Side-chain substitutions in a minibinder for a plant A/B barrel protein

The target is a stress-response A/B barrel domain-containing protein from Magnoliopsida: MFGQCGGVRKAERATQDREKLRKREMEEAKGVVKLVALAKFKEGLSESEIEQLIKGYANLVNLIDPMESFHWGKDVSIENMHQGFTHIFESTFNSTEGVAEYVAHPAHVDFANLFFSHVDKFLVFYYKPTTVRV

The starting design is a 94-residue minibinder: GLNAQVNALQDGDLIFFEIIVENDVLDADAPPDEFEFTLDADSDDVTIEPEPPSHRAVLNPRDRTYLPFRARADEGASFDGVTFTFTARKLNSN

The two are predicted to dock like this:
């Protein structure tokens, strides 16, 4: 039944908290840009077709150097504030120059033509992360 | 007709456009339309890529196409007061 390893666990948590803050500040200093895309896919697409599209989207990380990460998810809200969107996609780029390379990159252009042909509606948002000290 | 959504990002002397166009034709059985899409700026000090600044696409009813453009201001120039005009021209219209 133990108590805690108080000093050690508190020091580890404080170190992890400092590391997280330092990472956020480094991203701000580097000029990181994040892309959020929301989508509602056209009716009639199978789950397999949507899965293939998502895999193709994720694979851009491997094809486009300045694209550093990709995450996606389905809406899990139970209220009607989702405006009909069902899927969210988040990408991270190392700089605004990196976004410029991404936008014109042949792999992205080919994928965008495929992706938007299967989407009923979409919203695209780019932002530079800002850290709020609290 | 055509529906266009335009996004733009500026980085210094560059603007990157992402234009997504939909051929908003209600009759799903209508034949495809061919378009030429052009982006122009009302300044001699701005250059647009691709060169010439156009894309072509054949669009069935409700098809979409993704059209990137990149504008660059000459050294010493800016985009202040510059108007960009996106034009879609239907080819072989009847």
């Amino acid at each position: 039944m133990f108590g805690q390893c108080g000093g050690v666990r508190k020091a580890e948590r404080a170190t992890q908290d400092r590391e997280k803050l330092r990472k956020r500040e480094m991203e701000e200093a580097k000029g990181v840009v994040k892309l959020v895309a929301l989508a509602k896919f056209k009716e009639g697409l199978s789950e397999s077709e949507i899965e293939q599209l998502i895999k193709g989207y994720a694979n851009l990380v491997n094809l486009i150097d300045p694209m550093e990460s990709f995450h996606w998810g389905k809406d899990v809200s139970i209220e009607n504030m989702h405006q009909g969107f069902t899927h969210i996609f988040e990408s991270t780029f190392n700089s605004t120059e990196g976004v410029a390379e991404y936008v014109a990159h042949p792999a992205h252009v080919d994928f965008a033509n495929l992706f938007f042909s299967h989407v009923d509606k979409f919203l695209v948002f780019y932002y530079k992360p800002t850290t709020v000290r609290v | 007709g055509l529906n266009a959504q335009v996004n733009a990002l500026q980085d210094g002397d560059l603007i990157f456009f992402e234009i997504i166009v939909e051929n908003d034709v209600l009759d799903a059985d209508a034949p495809p339309d061919e378009f030429e899409f052009t982006l122009d700026a009302d300044s001699d000090d701005v250059t647009i890529e691709p060169e010439p600044p156009s894309h072509r696409a054949v669009l069935n009813p409700r098809d979409r196409t993704y059209l990137p453009f990149r504008a660059r201001a000459d050294e010493g120039a800016s985009f202040d007061g510059v108007t960009f005009t996106f034009t879609a021209r239907k080819l072989n219209s009847n």

The site on the target combines a helical surface, running from Thr96 to Phe116, with strand residues including Phe122 and Tyr126 and the loop residue Lys128. Below, residues numbered 96 or higher belong to the target, and lower numbers to the binder unless stated otherwise. All structures and binding outcomes here are computed predictions, and none comes from an experiment. Each trial is compared with the working design, the best so far, which at first is the starting design.

Q: What do Asp11Asn and Glu18Ile do to the starting design?

A: Predicted affinity falls sharply. Originally Asp11 rests against Thr96, near the like charge of Glu97, while Glu18 touches Val103 and hydrogen-bonds to Tyr126. The variant cannot be placed reliably on the target, so its contacts are unknown and neither substitution can be singled out.

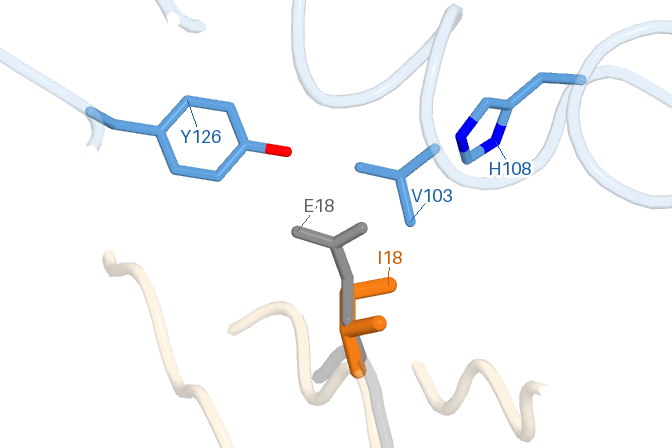
Glu18Ile laid onto the earlier pose near Val103 and Tyr126, with the old side chain gray, the new one orange and target residues blue. Here and below, any dashes link polar atoms that lie close in one sampled model; a bond that most other predictions lack is treated as absent in the text.

Q: How does the design fare with Gln5Trp and Arg64Lys?

A: It is predicted to bind better, and becomes the working design. Trp5 lies against Phe122, as glutamine does. Lys64 keeps arginine's contacts with the Phe116 and Phe122 side chains and its hydrogen bonds to the Val119 and Asp120 backbone, but loses the bond to the Phe116 backbone. These similar contacts leave the source of the gain unclear.

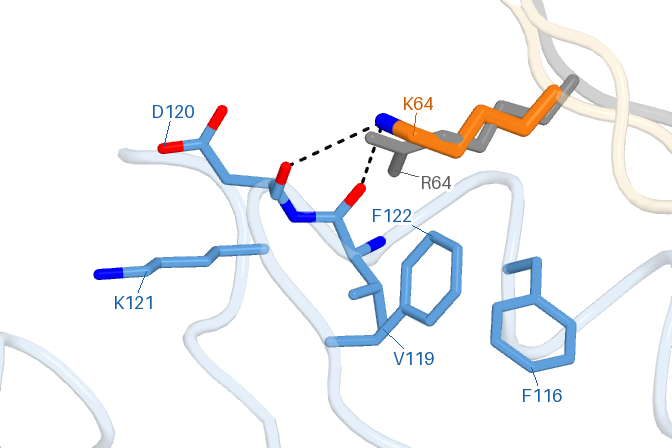
Arg64Lys beside target Phe116, Val119, Asp120 and Phe122.

Q: What follows from Ile20Phe with Lys64Ser?

A: The pair is predicted to diminish binding greatly. Phe20 meets Phe116 and Phe122 just as isoleucine does, but Ser64 keeps only the Phe116 contact, and binder Tyr66 parts from that ring. Serine is probably too short to reach the Val119 and Asp120 backbone. A new salt bridge from Asp11 to Lys128 does not compensate.

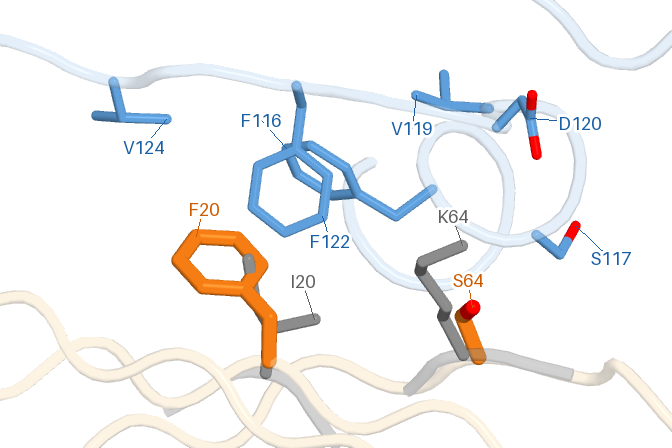
Lys64Ser and Ile20Phe near target Phe116, Val119, Asp120 and Phe122.

Q: What is the effect of Glu18Met and Arg62Asp?

A: Predicted affinity decreases steeply. Met18 still touches Val103 and Tyr126, but lacks the hydrogen bond to the tyrosine. Position 62 keeps its backbone hydrogen bond to target Lys42 despite the reversed charge. Elsewhere, Lys64 loses its bond to Asp120, and Tyr66 trades its Phe116 contact for a bond to the Val103 backbone. The missing carboxylate at 18 is a plausible cause, though it is not isolated.

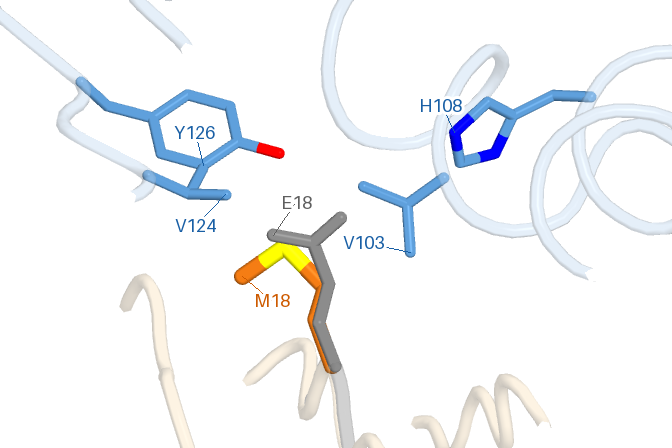
Glu18Met among target Val103, His108, Val124 and Tyr126.

Q: What happens with Lys64Arg and Arg70Ile?

A: Predicted affinity rises, and both substitutions join the working design. Arg64 regains the hydrogen bond to the Phe116 backbone, though it leaves Phe122. Arg70 has no stable partner, whereas Ile70 covers Ala100 and Ala104, a nonpolar patch that should suit it. Asp11 also gains bonds to Thr96 and Lys128, and Leu14 reaches Thr96. Either substitution, or both, may be responsible.

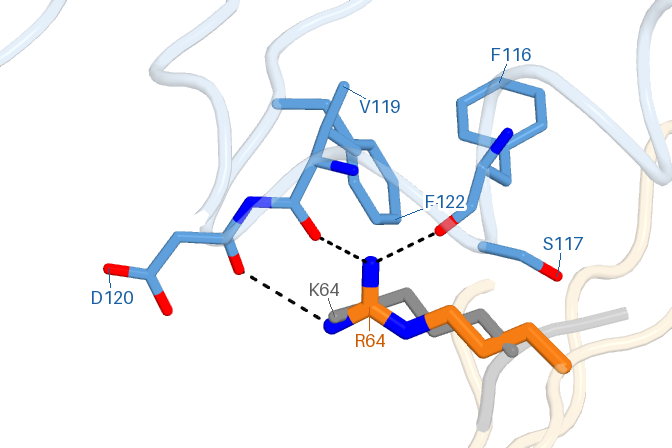
Lys64Arg beside target Phe116, Val119 and Asp120.

Q: How do Leu14Phe and Pro68Tyr affect the complex?

A: They are predicted to destabilize it severely. In the working design, Leu14 lies on Thr96, Glu97 and Ala100, and Pro68 on Val103, Ala104 and Val109. Aromatic rings may be too bulky against these helices, but the variant yields no dependable binding arrangement in which to check this.

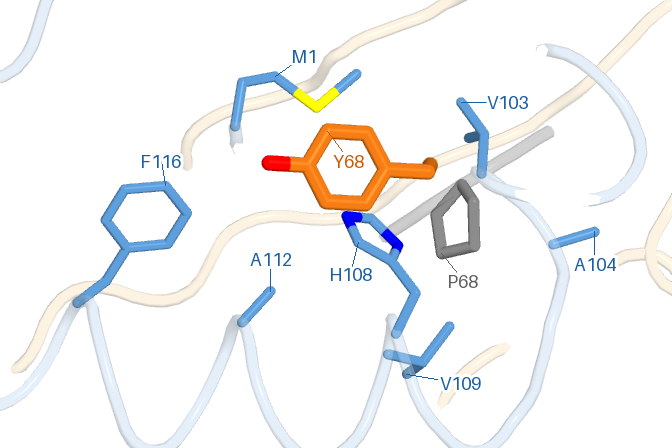
Pro68Tyr near target Val103, Ala104, His108 and Val109.

Q: What about Ile20Tyr together with Arg64Leu?

A: This variant is predicted to bind far worse. Both new side chains touch Phe116 and Phe122, so nonpolar contact persists there. Leucine, however, has no side-chain donor to replace arginine's hydrogen bonds to the target backbone, which likely contributes to the loss. Leu14 also slips off Thr96 and Ala100.

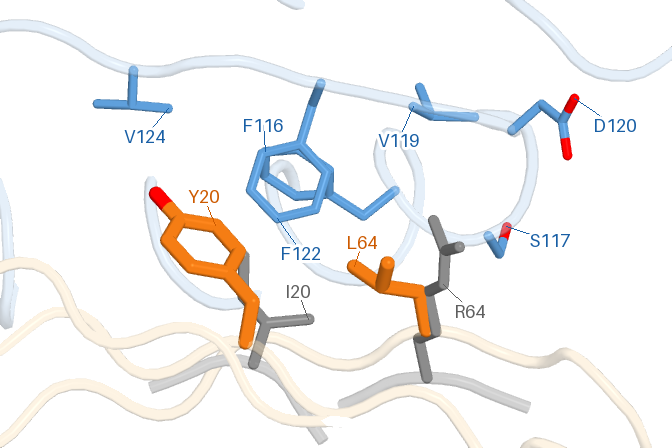
Arg64Leu and Ile20Tyr with target Phe116, Val119, Asp120 and Phe122.

Q: What does Asp11His do alone?

A: Predicted affinity falls a long way. Histidine stays against Thr96, but forms neither aspartate's hydrogen bond to it nor the salt bridge to Lys128, and Leu14 loses contact with Thr96 and Ala100. A small, negatively charged group appears well matched to the target's neighboring hydroxyl and amine.

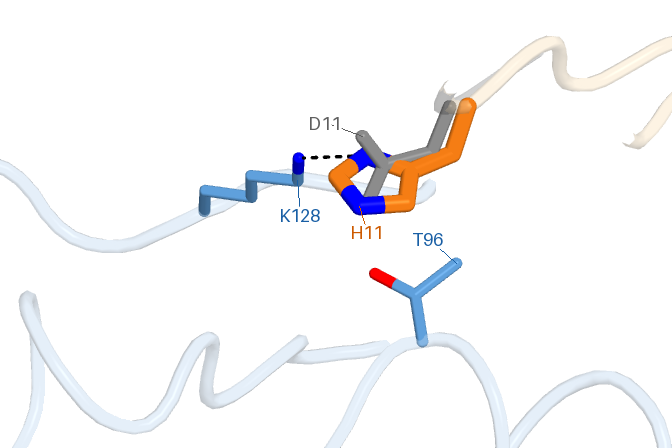
Asp11His beside target Thr96 and Lys128.

Q: What does Phe16Ile do alone?

A: It is predicted to boost binding, and is carried into the working design. Isoleucine retains the ring's contacts with Val99, Ala100 and Val103 but no longer reaches Tyr126, while Pro68 and Ile70 leave Ala104. A compact branched side chain may fit the helix more comfortably, although the contacts alone do not explain the gain.

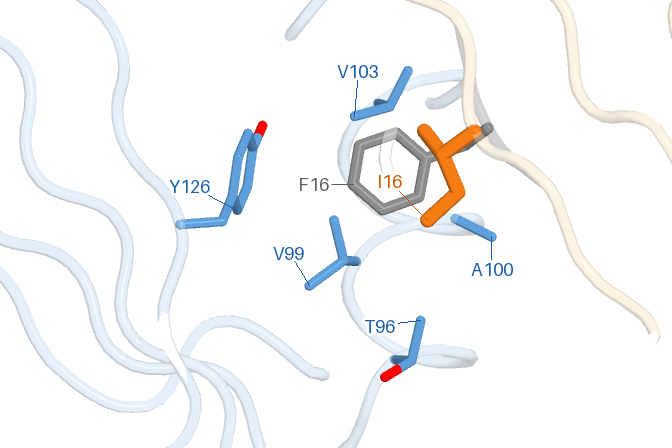
Phe16Ile among target Val99, Ala100, Val103 and Tyr126.

Q: How does Leu9Val compare?

A: Predicted affinity is essentially unchanged, and the working design keeps Leu9. Both side chains touch Tyr126, so the shorter one seems sufficient for this contact.

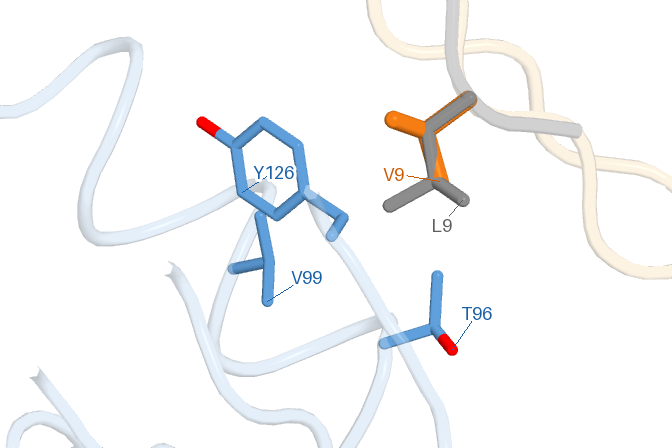
Leu9Val near target Thr96, Val99 and Tyr126.

Q: What comes of Trp5Gln with Glu49Lys?

A: The variant is predicted to bind about as well, so the working design stands. Either residue at position 5 meets Phe122, and neither at 49 makes a lasting contact. Unless the effects cancel, tryptophan's large ring adds little here.

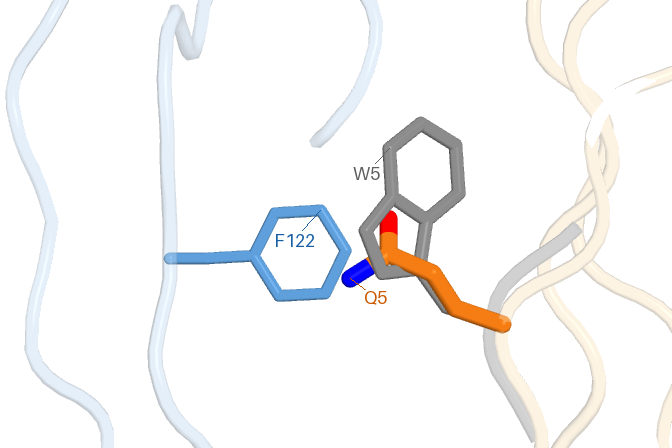
Trp5Gln beside target Phe122.

Q: How does the complex respond to Asp11Ile?

A: The substitution is predicted to destabilize it. Isoleucine touches Thr96 and adds Val99, but gives up the hydrogen bond and the Lys128 salt bridge, and Leu14 comes away from the helix. The added nonpolar contact apparently cannot make up for these losses.

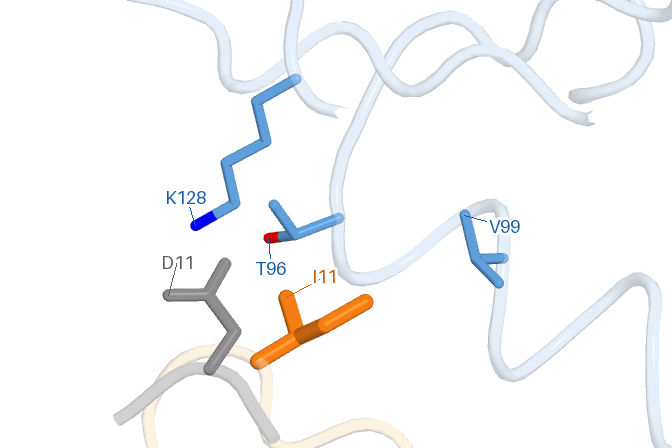
Asp11Ile with target Thr96, Val99 and Lys128.

Q: What results from Glu18Leu and Arg64Leu?

A: There is a large decrease in predicted affinity. Leu18 only grazes Val124 and Tyr126, Leu64 rests on Lys121 instead of Phe116, and Pro68 loses Val109. The hydrogen bonds of both original side chains are gone, which suggests that they help hold the binder in position.

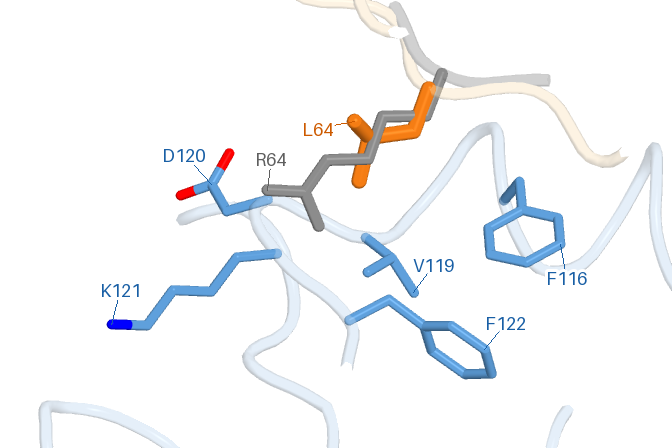
Arg64Leu near target Phe116, Asp120 and Lys121, with the old binder laid onto the new pose.

Q: Where do Ile16Met and Ile20Gln lead?

A: They are predicted to diminish binding substantially. Met16 keeps Val99 and Ala100 but exchanges Val103 for Thr96, and Gln20 keeps Phe116 but loses Phe122. Nearby, Trp5 leaves Phe122, Tyr66 leaves Phe116, and Arg64 loses its bond to the Phe116 backbone. A polar amide may sit poorly on this aromatic patch, though methionine could share the blame.

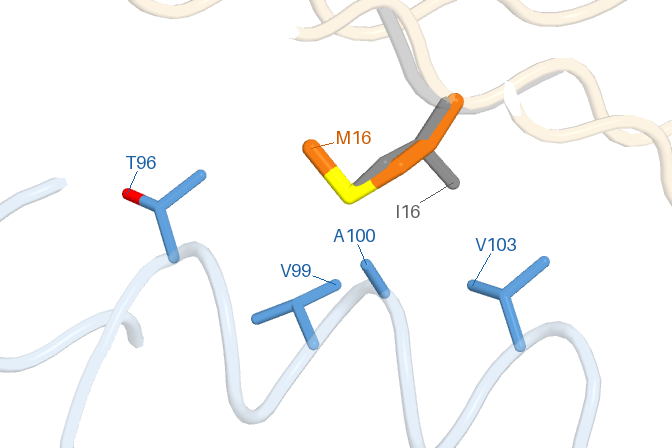
Ile16Met against target Thr96, Val99, Ala100 and Val103.

Q: What is the outcome of Leu14Val with Ile16Ala?

A: The design is predicted to bind worse. Val14 leaves Thr96 and only brushes Glu97 and Ala100, while Ala16 keeps Ala100 and Val103 but loses Val99. Leu9, Pro68 and Ile70 pick up contacts, yet the shortened side chains probably leave the helix less well covered.

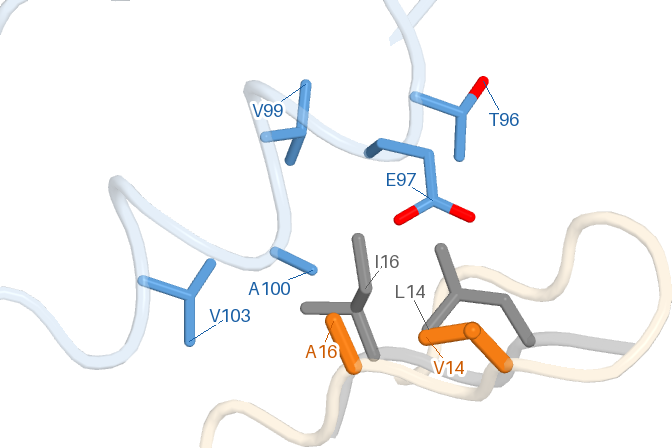
Ile16Ala and Leu14Val facing target Glu97, Val99, Ala100 and Val103.

Q: How do Leu14Glu and Ile16Phe fare together?

A: Predicted affinity falls markedly. Of the former partners of these positions only Ala100 remains, touched by Phe16 and scarcely reached by Glu14. The salt bridges from Asp11 to Lys128 and from Arg72 to Glu97 disappear, as does the contact of Ile70 with Ala100. Repulsion between Glu14 and Glu97 may add to the cost of restoring the less favored phenylalanine.

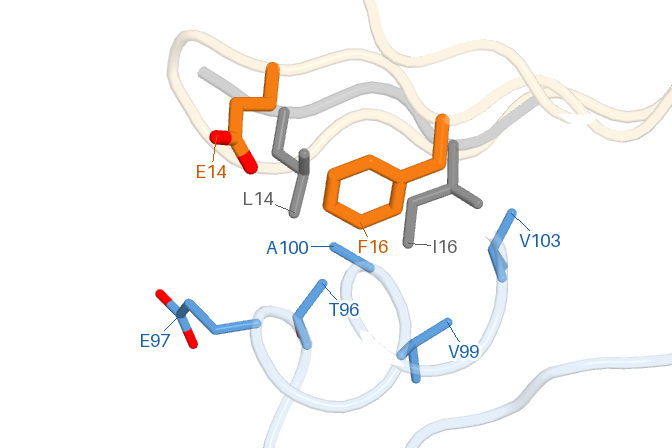
Ile16Phe and Leu14Glu facing target Thr96, Glu97, Ala100 and Val103.

The best design overall carries Gln5Trp, Phe16Ile and Arg70Ile, with position 64 back at arginine, and is predicted to bind far better than the start. Its sequence is: GLNAWVNALQDGDLIIFEIIVENDVLDADAPPDEFEFTLDADSDDVTIEPEPPSHRAVLNPRDRTYLPFIARADEGASFDGVTFTFTARKLNSN

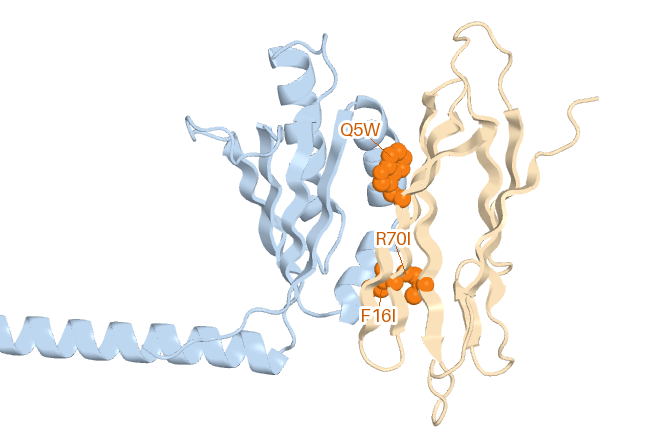
The final complex, with the target pale blue, the binder pale orange and the side chains that differ from the start as orange spheres.

For this target, the predictions favor a binder whose strands lay medium-sized aliphatic side chains on the helical surface around Ala100: Leu14, Ile16 and Ile70. Only the preference for isoleucine over phenylalanine at 16 is shown in isolation. Nonpolar Ile20 covers target Phe116 and Phe122, Pro68 sits on Val103 and Val109, and Tyr66 spans His108, Val109, Ala112 and Phe116. Thr65 and the Tyr66 backbone hydrogen-bond to Asn113, and Arg72 pairs with Glu97, although positions 65, 66 and 72 are never varied.

Around this nonpolar surface, the predictions favor specific polar partners: aspartate at 11 for Thr96 and Lys128, glutamate at 18 for Tyr126, and a long, positively charged donor at 64, arginine or lysine, for the Val119 and Asp120 backbone. Positions 5 and 9 appear more tolerant. The predictions disfavor replacing Asp11 and, on the evidence of paired substitutions, nonpolar residues at 18 or 64, serine at 64, glutamine or aromatic rings at 20, rings at 14 and 68, an acid at 14, and shrinking 14 and 16 together.